A glutamate on a helix of the target, a NUDIX hydrolase from Actinomyces, is the landmark of this binding site: the starting nanobody both hydrogen-bonds to it and packs around it. The rest of the site consists of helical and loop residues, including the stretch that ends the target chain. All structures and binding effects described here are computed predictions, and none comes from an experiment.

Target sequence: MSAHNWPRDAEGIPHRRAARVILFDEEDRVLLVRGHDADNPERSWWFTVGGGIEDGENARQCASRELFEETGIRLAPELLIGPIARRRAVFDFETVLARQDEEIFYARTHRQQLSDSRWTEEEQRVIDEYRWWDIHDFEAQSNDYEFYPTQLIELIRVCLDGWDGRTLVVE

Starting nanobody sequence: QVQLQESGGGLVQPGGSLRLSCAASGDISSIINMGWYRQSPGKQRELVATINRRGNANHVYSVKGRFTISRENAKNAWYLQMNSLKPEDTGVYYCHALILYSEPSWGQGTQVTVSS

Here is the predicted structure of the unmutated complex.
């Protein structure tokens, strides 16, 4: 992953707004994506589907668009629940420090074949896989993985237990 | 604002036990989820166990049957009872709280070392 094209803040640090979605299938498996640092391919981590908010769209529209672009799954923005959490992320990439302000939603869908046909050249370069994870299997192996947000497992459990409408803050 | 203070870490032989304590102060009513994370050298912090306001506890697979999270409302405290400790449990253990409308709170961490 990289932030070379992001706008710069007053300190010259790449900084963008983004939207994410925690997506469940009908068996309560969660869709996660694994990607790697473009400048250090041995460093990889799991995270949620999503990306940068573009001019003229809100966070819900962004999350819906990114889900479709990354996976081929169509979900209308109004079917996304949230934001369940906000995150002020700091990315310590091999060649650059970057910041991302995230809004995180969740949704349910039927499990379906994923499509990479709309991936950008950068995504093709840095995205390793998408996987529907059983949460118990992910927890059992979580010590072996880098993943984000830090509270990802807690957020997944909040979604499965029934979110009470109050937005959390995560890292 | 919530402040968290851990205690109870130390050095223990494999198969031994420790009990970690976390005392909370400040805006206790804003805490919606409480838990313990741990960090082994060279790794990210990983979740160990949580307990919510209703007392529902969850433990990650690697510690189920060995570790128990609990809470004591009268003292604004929660605990991690760690039994049958293994060398792979070695790390810094952090008390953690998810807080309504503000950043999570972390304690300073307490070292747990399990060595033969």
């Amino acid at each position: 992953m990289s932030a070379h094209n992001w706008p710069r803040d007053a300190e010259g640090i790449p900084h963008r707004r983004a939207a994410r979605v925690i997506l469940f299938d009908e068996e309560d498996r969660v869709l996660l994506v694994r990607g790697h640092d473009a400048d250090n391919p041995e460093r990889s981590w799991w995270f949620t589907v999503g990306g940068g908010i573009e001019d003229g769209e809100n966070a819900r529209q962004c999350a819906s668009r990114e889900l479709f672009e990354e996976t081929g799954i169509r979900l209308a923005p109004e079917l996304l629940i949230g934001p369940i959490a906000r995150r002020r992320a700091v990315f310590d990439f091999e060649t650059v420090l970057a910041r991302q302000d995230e809004e995180i939603f969740y949704a349910r869908t039927h499990r379906q074949q994923l499509s990479d046909s709309r991936w950008t050249e950068e995504e093709q370069r840095v995205i390793d896989e998408y996987r529907w994870w059983d949460i118990h299997d992910f927890e059992a192996q979580s010590n072996d993985y880098e993943f984000y947000p830090t509270q990802l497992i807690e957020l997944i459990r909040v979604c499965l237990d029934g979110w009470d409408g109050r937005t959390l803050v995560v890292e | 604002q919530v402040q968290l203070q851990e205690s109870g870490g130390g050095l223990v032989q494999p198969g031994g036990s420790l009990r970690l304590s976390c005392a909370a102060s400040g805006d206790i009513s804003s805490i919606i989820n409480m838990g313990w994370y741990r960090q082994s050298p060279g790794k990210q912090r990983e979740l160990v166990a949580t307990i919510n306001r209703r007392g529902n506890a969850n433990h990650v697979y690697s510690v189920k049957g060995r570790f128990t999270i609990s809470r004591e409302n009268a003292k604004n405290a929660w605990y991690l009872q760690m039994n049958s400790l293994k060398p792979e449990d070695t790390g810094v253990y952090y008390c953690h709280a998810l807080i309504l409308y503000s950043e999570p709170s972390w304690g300073q961490g307490t070292q747990v070392t399990v060595s033969s």

Residues are numbered sequentially along each chain, not by an antibody scheme. The glutamate is target Glu154. Binder Asn33 and Tyr37 form hydrogen bonds with it, while binder Leu47, Thr50 and Leu98 rest against it. The binder's third variable loop, CDR3, lies along the target's tail, from Arg166 to Glu171. Each step alters the running best, which at first is the starting design.

Step 1 combines Asn58Ile in CDR2 with Leu98Trp and Ser102Asn in CDR3. Asn58 rests on target Arg157, Leu98 lies against target Glu154, and Ser102 grazes target Val169. Should the binder carry these changes, its predicted affinity falls sharply. The variant has no reliable placement on the target, so new contacts cannot be read. Tryptophan may be too bulky beside the helix, but the changes cannot be judged separately.

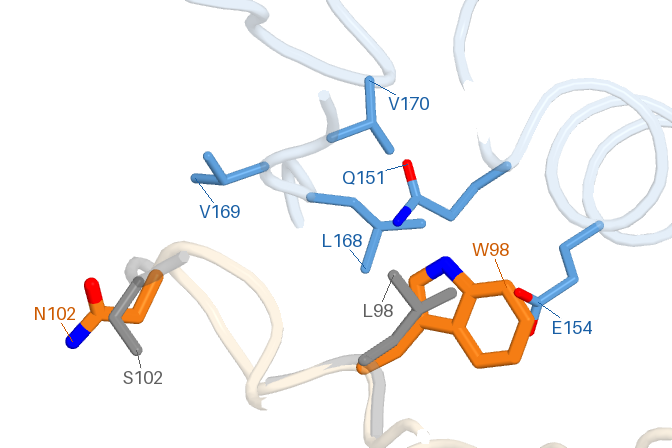
Leu98Trp and Ser102Asn are laid onto the earlier design's pose near target Gln151, Glu154 and Val169, with old side chains gray, new ones orange and target residues blue. In every panel, a dashed line is a polar contact in that particular model; some don't hold up in repeat predictions, and the text doesn't count them.

Step 2 makes Leu98Asn, Leu100Phe and Pro104Asp, all in CDR3. Leu98 contacts target Glu154, Leu100 leans on target Arg166, and Pro104 covers target Val169, Val170 and Glu171. For this variant, the computed affinity declines steeply, and the starting design stays. No dependable complex emerges. An aspartate near target Glu171 could replace proline's packing with charge repulsion, although either other change could also be responsible.

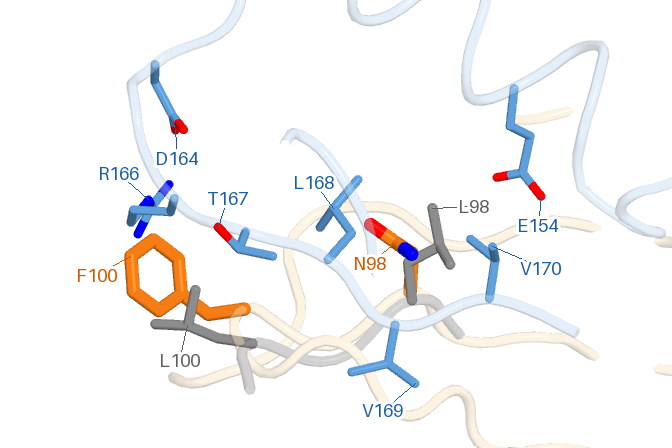
Leu100Phe and Leu98Asn are overlaid on the earlier pose, with target Glu154, Arg166 and Leu168 among the residues drawn.

Step 3 brings together Leu98Phe, Tyr101Phe and Ser102Asp. Leu98 sits against target Glu154, Tyr101 brushes target Arg166, Thr167 and Val169, and Ser102 just reaches that same valine. For this variant, the modelled interface binds far worse, and the changes are dropped. Its position on the target is uncertain. Phenylalanine keeps position 98 hydrophobic, so if the trouble lies there, size or shape is the likely cause.

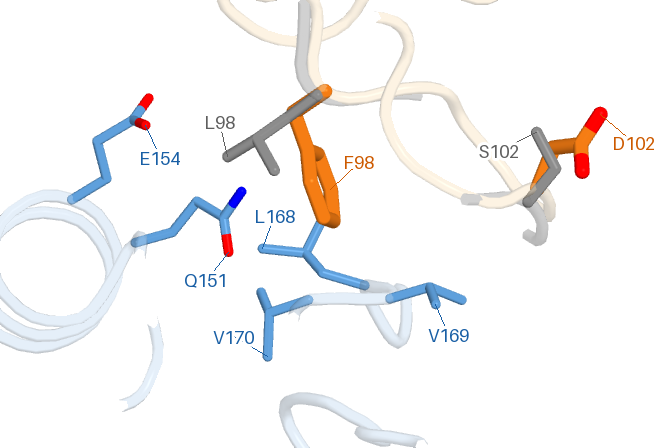
Leu98Phe and Ser102Asp are superimposed on the earlier pose beside target Gln151, Glu154, Leu168 and Val169.

Step 4 is the single change Glu103Asp. This CDR3 glutamate lies against target Val169 and close to the like charge of target Glu171. If Glu103Asp is introduced, binding is expected to stay about the same, so the running best keeps its glutamate. The shorter aspartate only skims target Val169 and is no longer close to Glu171. Lost packing and eased repulsion may roughly cancel.

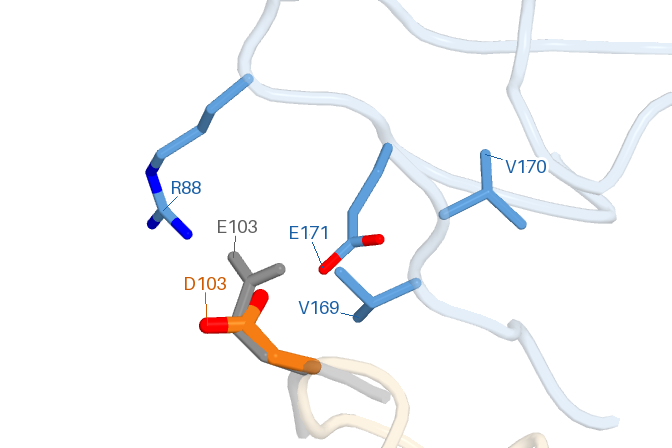
Glu103Asp is shown with target Arg88, Val169, Val170 and Glu171.

Step 5 joins Asn33Ser in CDR1 to Leu98Asn and Tyr101Ala. Asn33 hydrogen-bonds to target Glu154, Leu98 presses on the same residue, and Tyr101 lightly meets the target's tail. The predicted effect on binding is strongly detrimental, and nothing is carried forward. No trustworthy bound arrangement is found. Disturbing both polar and nonpolar partners of the glutamate is a plausible cause, though no change is isolated.

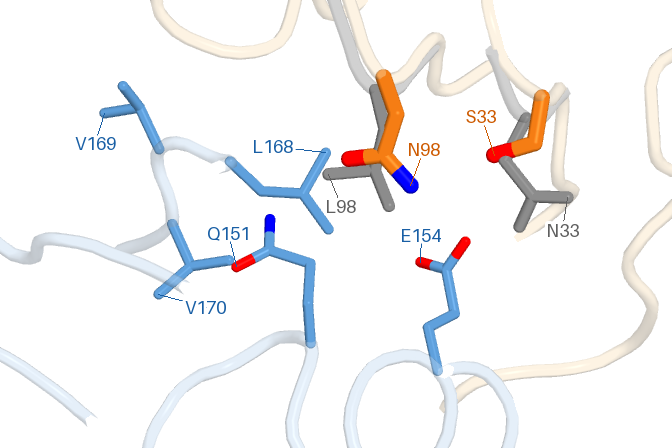
Leu98Asn and Asn33Ser are placed on the earlier pose near target Gln151, Glu154 and Leu168.

Step 6 makes Leu98Gln alone, replacing the leucine that lies against target Glu154. Here the consequences belong to one change: predicted binding worsens greatly, and leucine stays. The variant cannot be placed with confidence. Glutamine is not far from leucine in size but ends in a polar amide, which suggests that this spot needs a fitted nonpolar surface. Even a charged residue such as glutamate offers methylene groups for a leucine to pack against. The result could also account for the earlier losses that involve position 98, without clearing the accompanying changes.

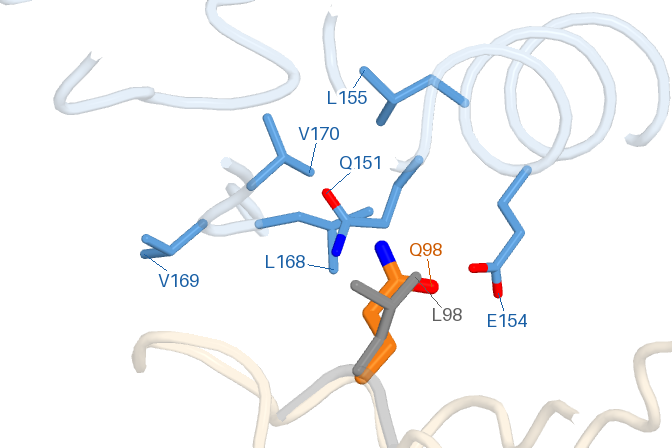
Leu98Gln is laid onto the earlier pose among target Gln151, Glu154, Leu155 and Leu168.

Step 7 is Thr50Lys, at a CDR2 threonine that also rests on target Glu154. Should the binder carry Thr50Lys, its affinity is predicted to drop a long way, and the change is set aside. There is no reliable complex to inspect. A lysine beside a glutamate might offer a salt bridge, but the long side chain probably lacks room where the compact threonine fits.

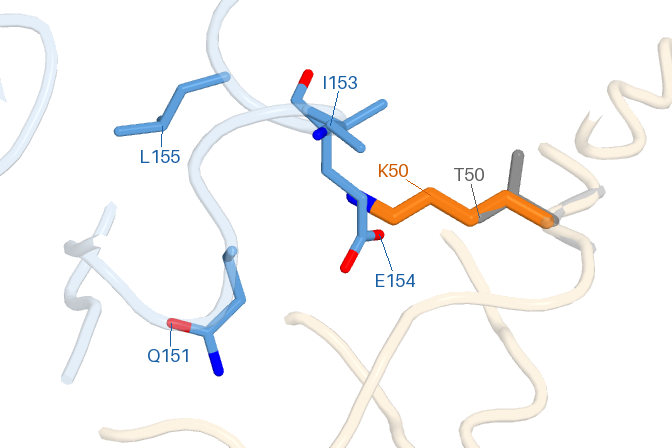
Thr50Lys is overlaid on the earlier pose beside target Gln151, Ile153, Glu154 and Leu155.

Step 8 is Ile99Thr, at a CDR3 isoleucine with no consistent target contact. For the Ile99Thr variant, the predicted affinity improves greatly, and it becomes the running best. Thr99 itself only grazes target Leu168 and Val169, but binder Tyr101 gains a main-chain hydrogen bond with the backbone of target Thr167. Threonine keeps isoleucine's branching at the beta carbon while being smaller and more polar, and it may help the loop settle alongside the target's tail.

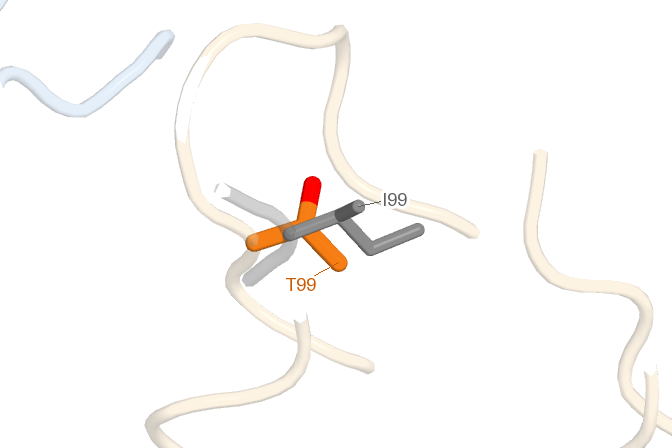
Ile99Thr is shown with no target residue near enough to be drawn.

Step 9 combines Asn33Thr, Tyr101Gln and Pro104Asn. Asn33 bonds to target Glu154, and Tyr101 now rests on target Arg166 and Thr167 as well as making its backbone bond. Pro104 lies across target Val169 to Glu171. For this variant, the interface is predicted to bind much worse, so the Ile99Thr design stands. No convincing placement results. Losing proline's rigid ring could loosen CDR3, but the other changes may contribute.

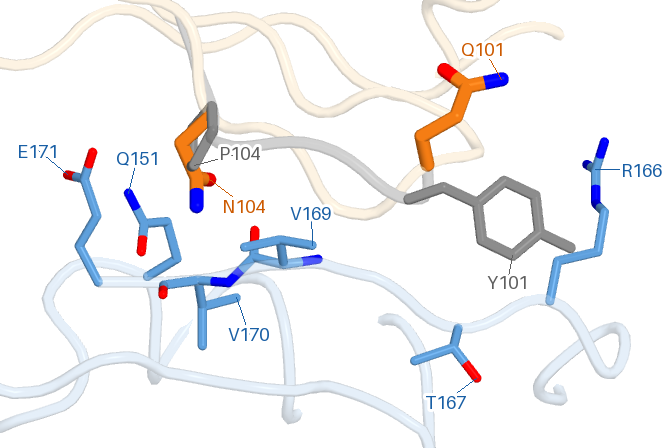
Pro104Asn and Tyr101Gln are superimposed on the earlier pose with target residues including Arg166, Thr167, Val169 and Glu171.

Step 10 is Ile32Val, which trims a CDR1 side chain lying against target Leu168. If Ile32Val is introduced, computed binding improves, and the change joins Ile99Thr in the running best. Valine keeps the contact with Leu168. Elsewhere, binder Leu98 gains packing against target Gln151, and the backbone pairing moves: the bond from binder Tyr101 to target Thr167 is lost, and one forms between binder Thr99 and target Val169. The smaller side chain may let CDR3 seat itself differently.

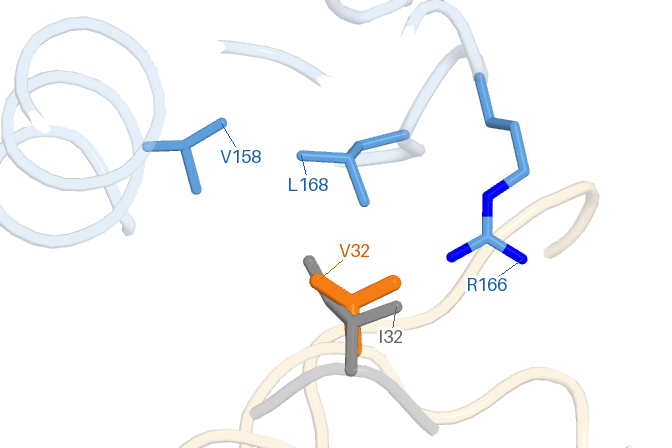
Ile32Val is shown with target Val158, Arg166 and Leu168.

Step 11 is Arg53His in CDR2, where the arginine sits near another positive charge, target Arg166. The modelled effect of Arg53His on binding is neutral, and arginine is retained. Histidine makes only glancing contact with target Asp164 and Arg166. The apparent repulsion may cost little to begin with, since flexible side chains can turn apart and water screens their charges.

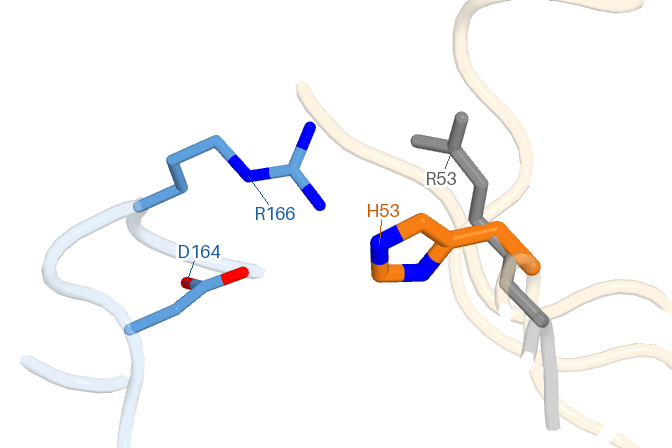
Arg53His appears beside target Asp164 and Arg166.

Step 12 is Thr99Asp, at the residue whose backbone now pairs with target Val169. The predicted consequence is that binding worsens severely, and threonine stays. The variant finds no well-defined position on the target. Aspartate is charged and is less suited to an extended backbone than threonine, so it may disrupt the pairing. Being small and polar is apparently not enough here.

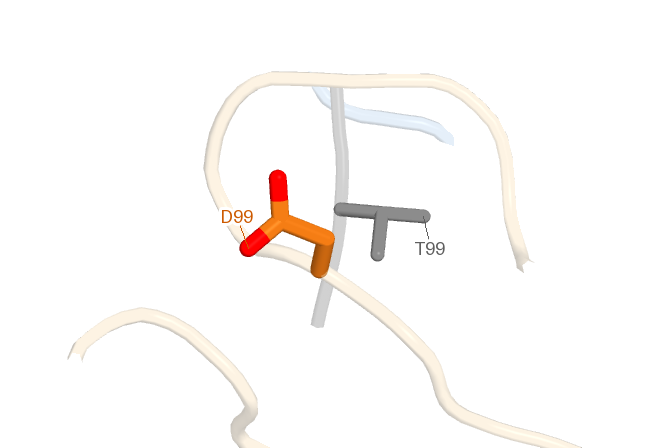
Thr99Asp is shown without target residues, as none lies close enough to draw.

Step 13 makes Ile28Val and Asn33Thr in CDR1, with Glu103Gly in CDR3. Ile28 has no lasting target contact, and Asn33 hydrogen-bonds to target Glu154. Glu103 now forms a salt bridge with target Arg88, while still lying against target Val169 and near Glu171. Should the binder carry these changes, its expected affinity rises, and all three enter the running best.

Val28 still makes no steady contact, Thr33 only brushes target Glu154, and Gly103 just reaches target Val169. With a hydrogen bond and a salt bridge gone, the contacts do not readily explain the gain. Removing the negative charge near target Glu171 or freeing the loop's backbone may help, but no single change can be credited. Asn33Thr also appears in step 9, a reminder that a losing combination does not condemn each of its members.

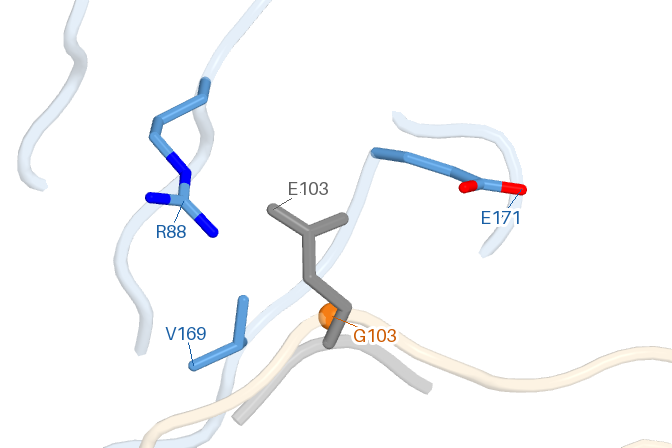
Glu103Gly is shown with target Arg88, Val169 and Glu171.

Step 14 is Tyr101Glu, at a tyrosine that by now only skims target Val169. For the Tyr101Glu variant, the computed affinity holds steady, and the running best is unchanged. Glutamate makes the same faint contact. When an aromatic ring and an acid serve about equally, the side chain probably contributes little to the interface.

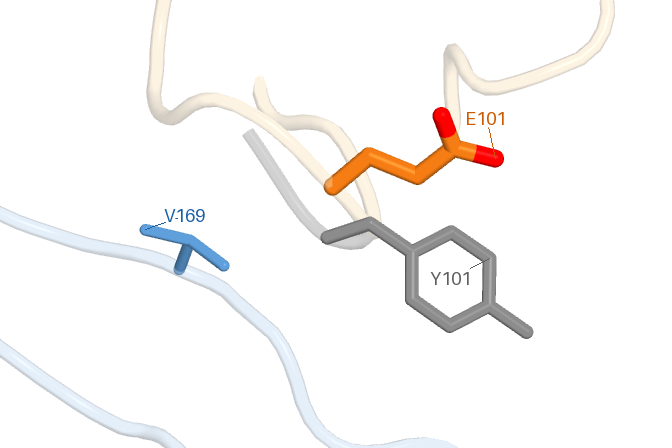
Tyr101Glu appears next to target Val169.

Step 15 is Thr99Ile, which restores the original residue where the binder's backbone bonds to target Val169. For the Thr99Ile variant, the modelled interface binds far worse, and threonine is kept. Isoleucine merely grazes Val169, the backbone bond is gone, and binder Pro104 loses a contact that it has acquired with target Gln151. This agrees with step 8 and suggests that the side chain at 99 governs how the surrounding loop lies.

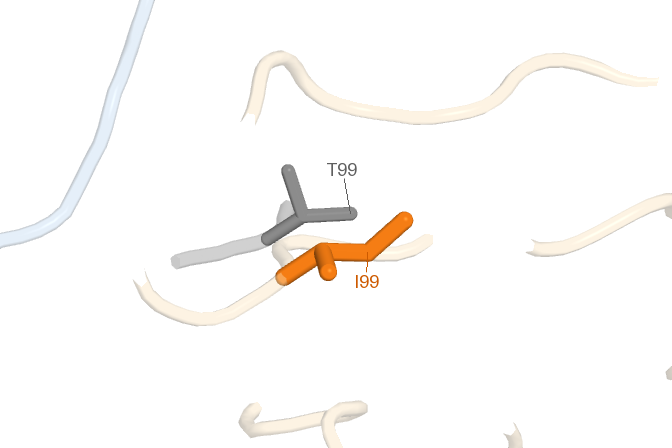
Thr99Ile is shown with no target residue within drawing distance.

Step 16 is Leu98Ile, at a leucine now nestled against target Gln151, Glu154 and Leu168. If Leu98Ile is introduced, binding is predicted to weaken greatly, so leucine remains. Isoleucine touches the same target residues, but binder His96 loses the hydrogen bond to target Glu154 that it makes in the running best. Moving the branch closer to the backbone may disturb this neighboring polar contact. Together with step 6, this implies that position 98 depends on shape as well as hydrophobicity.

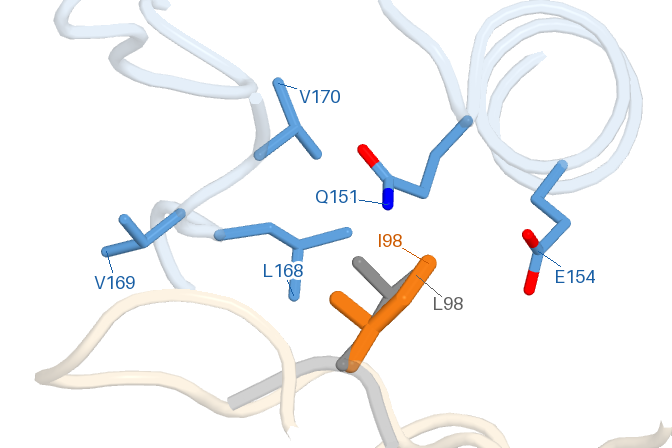
Leu98Ile is shown among target Gln151, Glu154, Leu168, Val169 and Val170.

Step 17 combines Asn58Asp, Thr99Ile and Pro104Trp. Asn58 now lightly touches target Arg157, Thr99 pairs with the backbone of target Val169, and Pro104 rests on target Gln151 and Val169 to Glu171. The computed effect on binding is heavily detrimental, and the changes are discarded. No credible complex is obtained. Thr99Ile alone causes a large loss in step 15, so little can be concluded about the other two.

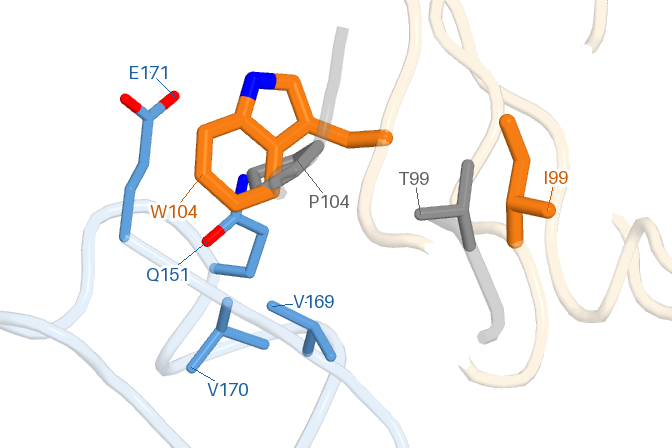
Pro104Trp and Thr99Ile are laid onto the earlier pose with target Gln151, Val169, Val170 and Glu171.

The best design overall is the one from step 13, carrying Ile28Val, Ile32Val, Asn33Thr, Ile99Thr and Glu103Gly. It is predicted to bind far better than the start, and its interface is modelled with confidence.

Final nanobody sequence: QVQLQESGGGLVQPGGSLRLSCAASGDVSSIVTMGWYRQSPGKQRELVATINRRGNANHVYSVKGRFTISRENAKNAWYLQMNSLKPEDTGVYYCHALTLYSGPSWGQGTQVTVSS

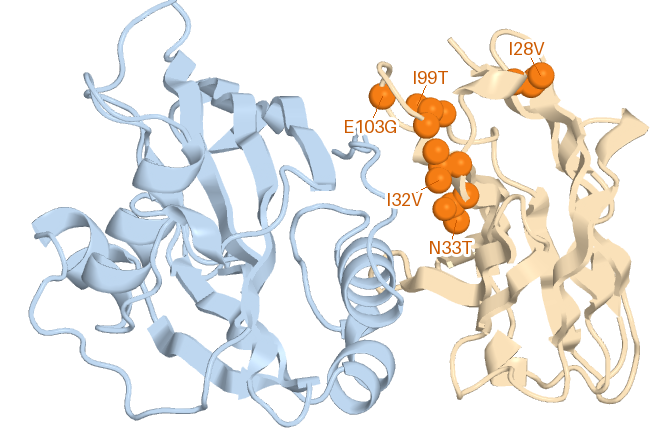
The whole final complex is shown with the target pale blue, the binder pale orange and the side chains that differ from the start as orange spheres.

The predictions favor a binder that surrounds target Glu154 with closely fitted side chains: Tyr37 and His96 for hydrogen bonds, and Leu47, Thr50 and Leu98 for packing. Along the target's tail, they favor a compact valine at binder position 32 against Leu168, and threonine at binder position 99, whose backbone pairs with Val169. Binder Leu100 and Pro104 add nonpolar packing on the tail, though neither is varied alone. Untested framework contacts complete the interface. Binder Trp106 hydrogen-bonds to target Glu171, binder Lys43 forms a salt bridge with target Asp144, and binder Gln44 and Glu46 bond to target Asn143.

Binder positions 53, 101 and 103 accept the single changes tried without a predicted gain, and glycine at 103 is favored only as part of a combination. The predictions argue against lysine at 50, isoleucine or aspartate at 99, and every tested replacement for Leu98, even its isomer. Above all, they favor preserving the fit around the target's glutamate while CDR3 lies backbone to backbone with the tail.